The target is an EthD family reductase from an unclassified Mesorhizobium.

Target sequence: MMIGACSFLRKKRHHDDAAFYSHWLNVHGPLAAQLHGVTQYLQSHFMADSPRTNDLARSLNVNGLAEMWFETEADREICYASEQEKVCDVDSLLFIGASARVVTDVTPVKRPPREPAKGKRVFLFNADGTRELRSAFRALSELPGITGITDHLVTKPGAEPTQEREAVRIAVSRIVTVGANEPRRLDRAQDILLAGAGNDVAVFDSTEHYLV

Starting minibinder sequence: RMSRRERYDALRRAFDESPEATLRFARENLPPEEFKIFERIFLASVRAAAASGSSPSFREDAFEALFDVYIS

Predicted complex (target, then binder):
């Protein structure tokens, strides 16, 4: 079982969206890619205006998700105590207005390739994260064009906020991410994952950016 | 007694001159541990600007990040 650190980011109130995403990808991303013990680092840039992003997701008012994987919890703790993490924390004060970080148990249901997916959708479950999704995951794994499926079970909600930034309050028990070789493939994947009944699931259409 | 405006103007002059002048200003005006962090972030910003073809908005973002780090 791998460990995930998942950070939801909200830009500063008066900042331009393009400037936020540019700094995140081009300045913060390379700094965070230098963190020791990180075995995968992905950024999902949320598309709030996409018709595939639902109202629940828009109401959360977040701009994106950072996913970092570690082999063990000890590796994550060492990383968070490092000098490089201090550099990343200072940099985050320059462009992040609010954030939330959770720790997860990560299951790579379908291991994503070492490249960004052409389409990415992120699903946040605020109900009990023990809901059984095994048959849905089997069906998703067999769909043509689905390139990655990651299941995060939240183990530490609201973990380790930064000292000088507002906290985003997100009641999330499970995060599922799905990548595809073209965005339209994700509609069928969503139908299967949610069985057509996803009123309580936040759905973010997004672009994926691969850092590690 | 340096005001926020005076610090902004001084950093702006160093930044407009060169990356080397900017690092010199920061080294002289920040405690050593804060300078180490500033240096890492500033050099990441310079590399990001170079990779993007040095667009004016990208260089200005780097300056604003430096001012915020220096002031905070």
């Amino acid at each position: 079982m791998m460990i995930g650190a998942c950070s939801f980011l909200r830009k500063k109130r008066h900042h331009d969206d393009a400037a936020f995403y540019s700094h995140w990808l081009n300045v913060h991303g390379p700094l965070a890619a230098q963190l020791h013990g990180v075995t995968q680092y992905l950024q999902s840039h949320f598309m709030a205006d996409s018709p595939r992003t639902n109202d629940l997701a828009r109401s959360l008012n977040v701009n994106g998700l950072a996913e970092m994987w570690f082999e063990t919890e000890a590796d994550r703790e060492i990383c968070y105590a490092s000098e490089q993490e201090k550099v990343c924390d200072v940099d985050s004060l320059l462009f992040i207005g609010a954030s939330a970080r959770v720790v997860t148990d990560v299951t790579p249901v379908k291991r994503p390739p070492r490249e960004p997916a052409k389409g990415k959708r992120v699903f946040l479950f605020n109900a009990d994260g023990t809901r059984e999704l095994r048959s849905a995951f089997r069906a998703l794994s067999e769909l043509p064009g689905i390139t990655g499926i990651t299941d995060h079970l939240v183990t530490k909600p609201g973990a380790e906020p930064t000292q000088e930034r507002e906290a985003v309050r997100i009641a999330v028990s499970r995060i599922v991410t799905v990548g595809a070789n073209e965005p339209r493939r994700l509609d069928r994947a969503q139908d299967i994952l949610l069985a057509g009944a996803g009123n309580d699931v936040a759905v973010f259409d997004s672009t994926e950016h691969y850092l590690v | 007694r340096m005001s926020r405006r005076e610090r902004y103007d001084a950093l702006r002059r160093a930044f407009d001159e060169s990356p080397e002048a900017t690092l010199r200003f920061a080294r002289e005006n920040l405690p050593p541990e804060e300078f180490k962090i500033f240096e890492r972030i500033f050099l990441a910003s310079v590399r990001a600007a170079a990779a993007s073809g040095s667009s004016p908005s990208f260089r200005e973002d780097a300056f604003e990040a430096l001012f915020d780090v220096y002031i905070s």

All structures and binding outcomes described here are computational predictions, not measurements.

## Mutant 1: M2R

Q: The starting binder is the first template, the design to beat. Its M2 lies in a loop and makes no lasting contact with the target. What does M2R do?

A: Predicted binding is unchanged, so the template stays. Arginine finds no regular partner either, probably because this position lies away from the interface.

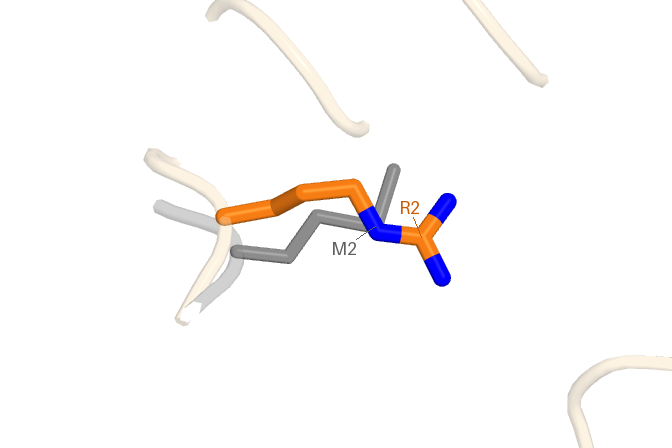
M2R, with no target residue near enough to draw; close-ups show the old side chain in gray, the new one in orange and any target residues in blue. In every panel, a dashed line is a polar contact in that particular model; the text follows the consensus of the predictions, so the two can differ.

## Mutant 2: S45M

Q: S45, in binder helix 3, only grazes target V27. How does S45M fare?

A: The substitution is predicted to strengthen binding, and this mutant becomes the template. M45 rests against target V27 and L94. A long, flexible, nonpolar side chain likely covers hydrophobic surface that the short, polar serine can hardly reach.

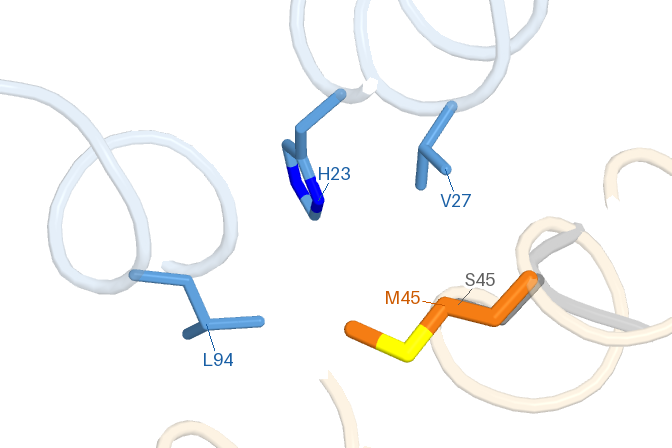
S45M with target H23, V27 and L94.

## Mutant 3: R40Q and Y70F

Q: In binder helix 3, R40 hydrogen-bonds to target Q34 and Q84 and lies against V87. Y70, in helix 4, has no consistent target partner. What follows from R40Q with Y70F?

A: Predicted affinity increases greatly, and both substitutions are carried forward. Q40 keeps the bond to target Q84 and the contact with V87 but gives up Q34, while F70 now meets target V90. Removing the tyrosine hydroxyl may let the ring settle against valine, and neutral glutamine may be easier to bury than arginine. Neither substitution is tested alone, so the gain belongs to the pair.

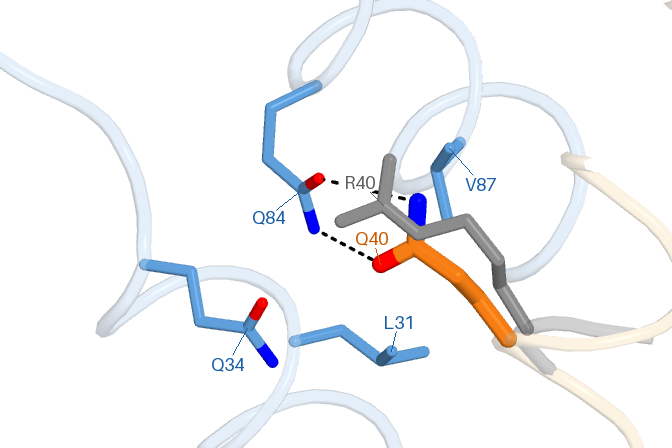
R40Q with target L31, Q34, Q84 and V87.

## Mutant 4: G53S

Q: G53 sits in a binder loop without engaging the target. Does G53S make a difference?

A: Predicted affinity stays about level, and the template keeps glycine. Serine also remains out of contact, and the loop appears to accommodate its small side chain.

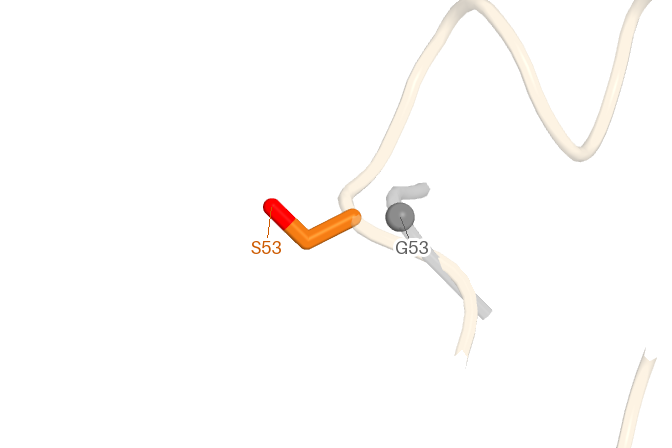
G53S, with no target residue within drawing range.

## Mutant 5: A65Y

Q: A65, in binder helix 4, brushes target L94. What is the effect of A65Y?

A: This mutant is expected to reduce affinity and is set aside. Y65 makes fuller contact with target L94, but binder F58 loses its contact with target A19. The bulky ring may nudge helix 4 out of position, costing more than the added packing returns.

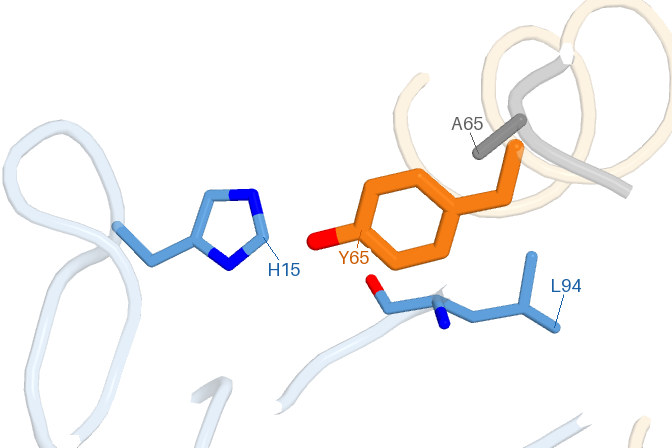
A65Y with target H15 and L94.

## Mutant 6: F58L

Q: The ring of F58, in binder helix 4, rests on target A19. What happens with F58L?

A: There is no appreciable change in predicted binding, and F58 stays. The smaller leucine has no persistent contact with the target, which suggests that touching target A19 from here contributes little.

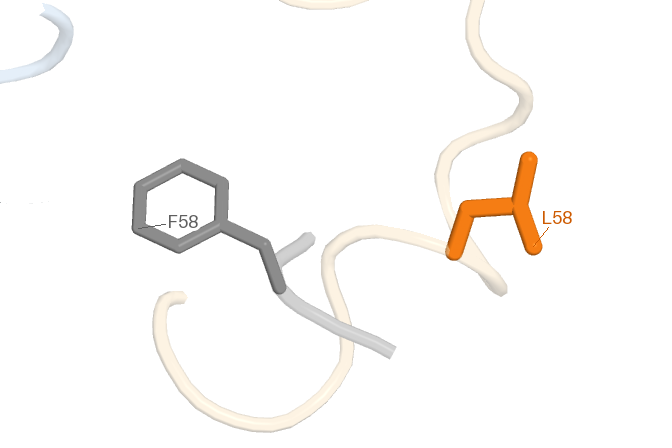
F58L, with the old binder superimposed on the new pose and no target residue near enough to draw.

## Mutant 7: D61Q

Q: D61, in binder helix 4, has no stable partner on the target. How does D61Q compare with the template?

A: Predicted binding is improved, and Q61 joins the template. It hydrogen-bonds to target H15 and lies against both H15 and A19. Glutamine is longer than aspartate and uncharged, which probably helps it reach this partly polar patch and sit close to it.

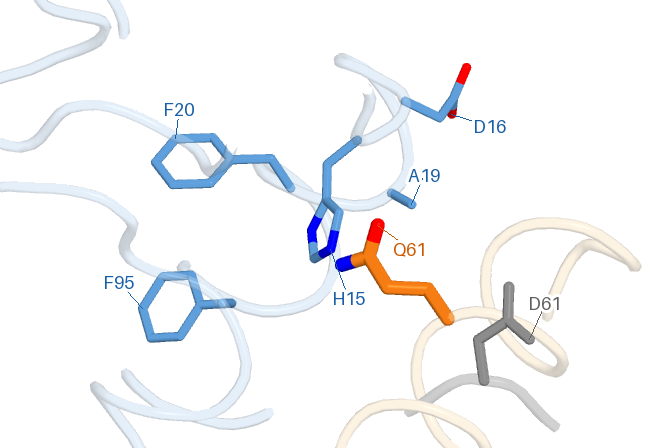
D61Q with target H15, D16, A19, F20 and F95.

## Mutant 8: I41V and A44S

Q: In binder helix 3, I41 contacts target V90 and D91, and A44 contacts target L31. What do I41V and A44S do together?

A: The pair leaves predicted affinity about the same and is not kept. V41 retains target D91 but loses V90. S44 touches target V27 and L31 and hydrogen-bonds to the V27 backbone. The new bond may offset the lost packing, or each substitution may simply matter little.

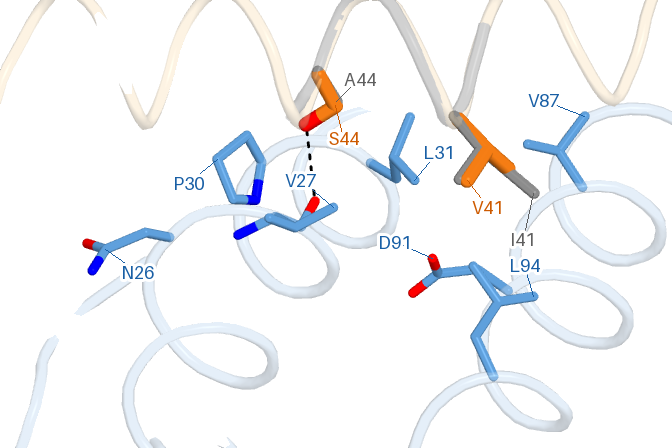
I41V and A44S with target N26, V27, P30, L31, V87, D91 and L94.

## Mutant 9: S52N and F70H

Q: S52, in binder helix 3, skims target N26, while F70, in helix 4, leans on target V90. What comes of S52N with F70H?

A: Predicted binding is essentially unchanged, so neither is adopted. N52 still only skims target N26, and H70 has glancing contact with target V90 and L94. A more polar ring seems tolerable at position 70, at least in this pairing, so close packing there may not be essential.

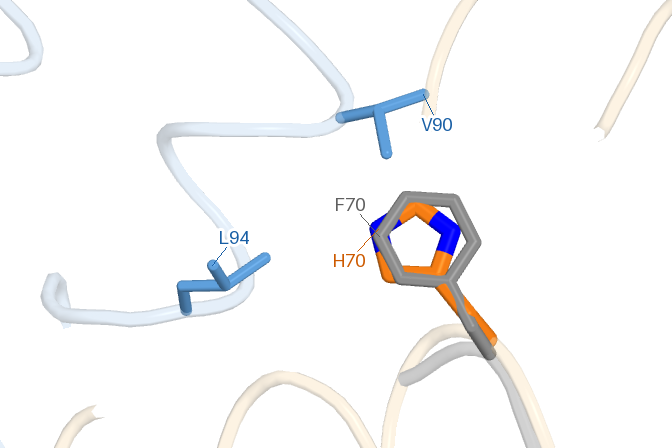
F70H with target V90 and L94.

## Mutant 10: M45R and A48L

Q: M45 and A48, about a turn apart in binder helix 3, sit against target V27 and N26, respectively. How does a mutant with M45R and A48L fare?

A: It is predicted to weaken binding sharply, and the template stands. R45 still meets target V27 and L48 still meets N26, so the contacts alone do not explain the drop. Arginine may bring a charge onto nonpolar surface, or leucine may crowd a space suited to alanine. The two effects cannot be separated here.

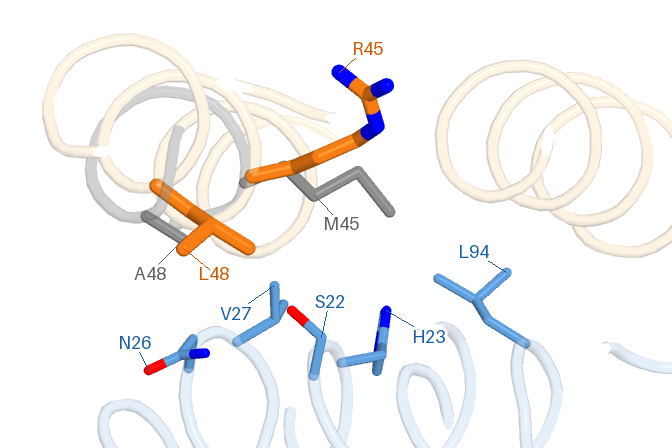
M45R and A48L with target S22, H23, N26, V27 and L94.

## Mutant 11: L66F

Q: L66, in binder helix 4, makes only light contact with target L94. What does L66F do?

A: Predicted affinity holds steady, and the template retains leucine. F66 presses more fully against target L94, and binder I41 picks up target V87. Why the extra contacts bring no benefit is unclear.

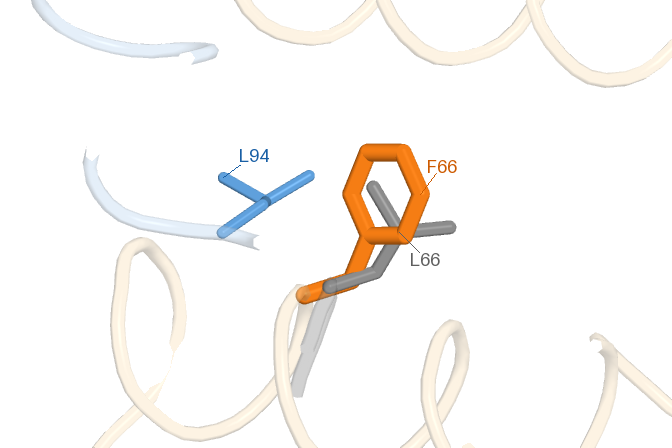
L66F with target L94.

## Mutant 12: A48S

Q: A48, in binder helix 3, lies against target N26. What is the result of A48S?

A: Binding is predicted to remain much as it is, and A48 stays. Serine preserves the contact with target N26, probably because it is close to alanine in size. Binder Q61 loses its hydrogen bond to target H15, hinting that the value of that glutamine does not rest on the bond alone.

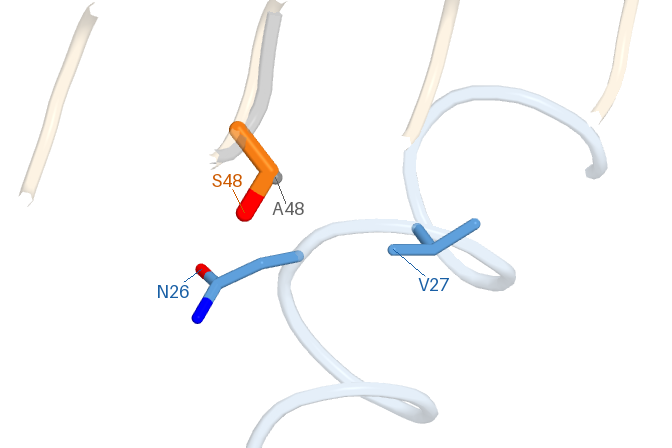
A48S with target N26 and V27.

## Mutant 13: A65R

Q: In the current template, A65 of helix 4 nestles against target L94. How does A65R compare?

A: Predicted affinity decreases, and the mutant is dropped. R65 touches target L94 and hydrogen-bonds to its backbone, as well as to target H15 and H23. However, binder Q61 loses both its bond and its packing with H15, and binder F58 leaves target A19. Like tyrosine, arginine seems too large to fit here without disturbing neighboring contacts along helix 4.

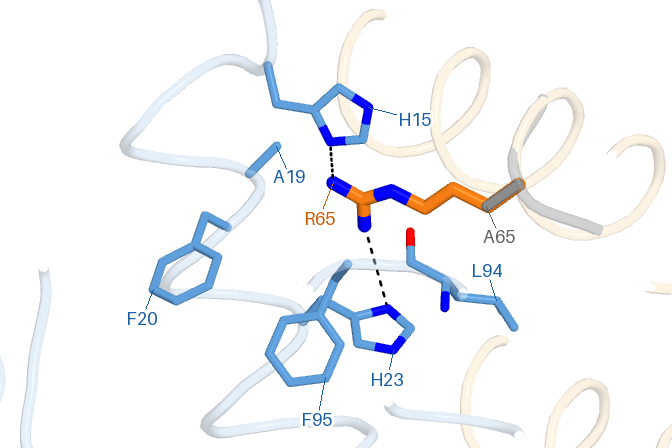
A65R with target H15, A19, F20, H23, L94 and F95.

## Mutant 14: I41R

Q: I41, in binder helix 3, is seated against target V90 and D91. What happens with I41R?

A: Predicted binding is greatly reduced, so I41 remains. The mutant cannot be placed reliably on the target, leaving its contacts unknown. Although target D91 could in principle pair with arginine, a long, charged side chain probably fits poorly beside target V87 and V90.

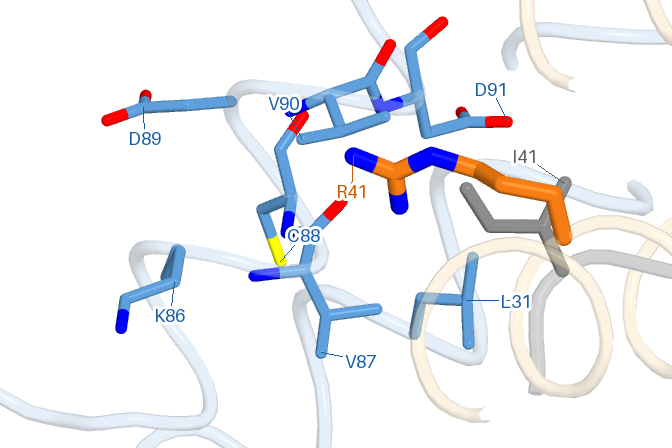
I41R, overlaid on the template's pose, with target residues including L31, V87, V90 and D91.

## Mutant 15: I41W and Q61G

Q: Binder I41 touches target V90 and D91 from helix 3. In helix 4, Q61 hydrogen-bonds to target H15 and contacts H15 and A19. What do I41W and Q61G do together?

A: They are predicted to diminish binding severely, and neither is kept. No dependable bound arrangement emerges. Tryptophan may be too bulky for position 41, while glycine removes the side chain at 61 and may loosen the helix. Either or both could be responsible.

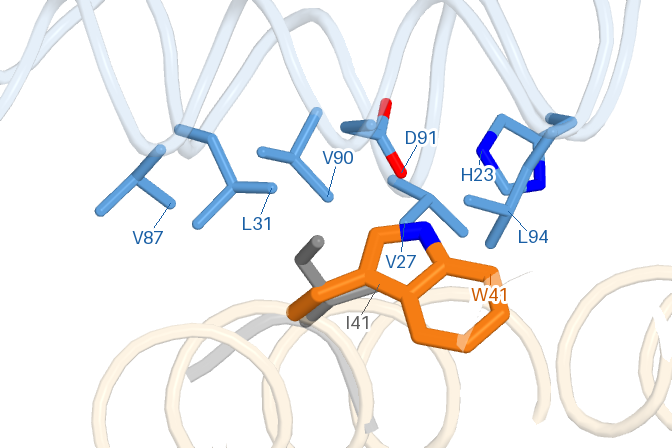
I41W, overlaid on the template's pose, with target residues including V27, L31, V87, V90, D91 and L94.

## Mutant 16: F58V

Q: F58, in binder helix 4, now lies across target A19, S22 and H23. What is the effect of F58V?

A: Predicted affinity is about the same, and the template is retained. V58 reaches only target A19. As with leucine, the result suggests that the aromatic ring is dispensable.

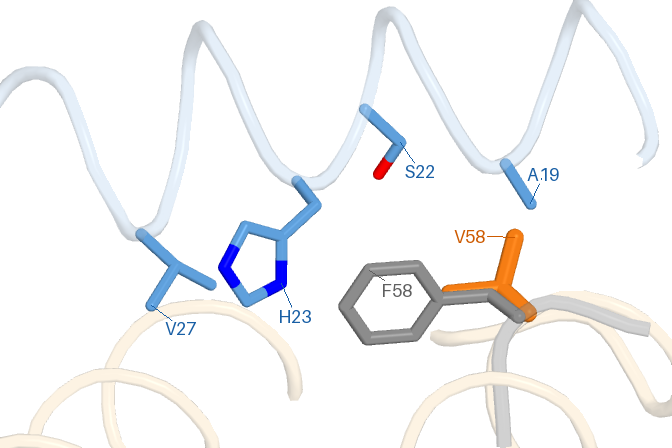
F58V with target A19, S22, H23 and V27.

## What this target wants from a binder

The best design overall is mutant 7, which carries R40Q, S45M, D61Q and Y70F. Together these are expected to enhance affinity greatly over the starting binder.

Final sequence: RMSRRERYDALRRAFDESPEATLRFARENLPPEEFKIFEQIFLAMVRAAAASGSSPSFREQAFEALFDVFIS

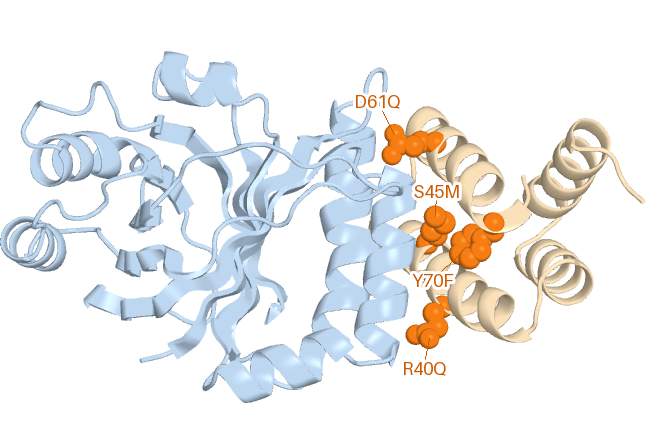
The whole final complex, with the target in pale blue, the binder in pale orange and the side chains that differ from the start as orange spheres.

The predictions favor a largely nonpolar face on binder helices 3 and 4. In helix 3, they prefer a compact, branched hydrophobic residue at 41, against target V90 and D91, and methionine at 45, against target V27. Small side chains suit 44 and 48, facing target L31 and N26. Binder I37 contacts target K86, V87 and V90, although no substitution tests it.

In helix 4, the predictions favor glutamine at 61, reaching target H15 and A19, and alanine at 65, beside target L94. Binder V69, also untested, covers target L93 and L94. Glutamine at 40 and phenylalanine at 70 are favored as a pair, meeting target V87 and V90, though the hydrogen bond to target Q84 does not persist in the final model. Binder positions 2, 52, 53, 58 and 66 appear indifferent to the substitutions tried.

The predictions disfavor arginine at 41, large side chains at 65, and the combinations M45R with A48L and I41W with Q61G. Extra packing or hydrogen bonds do not by themselves raise predicted affinity; a side chain seems to help most when it reaches the target without displacing its neighbors.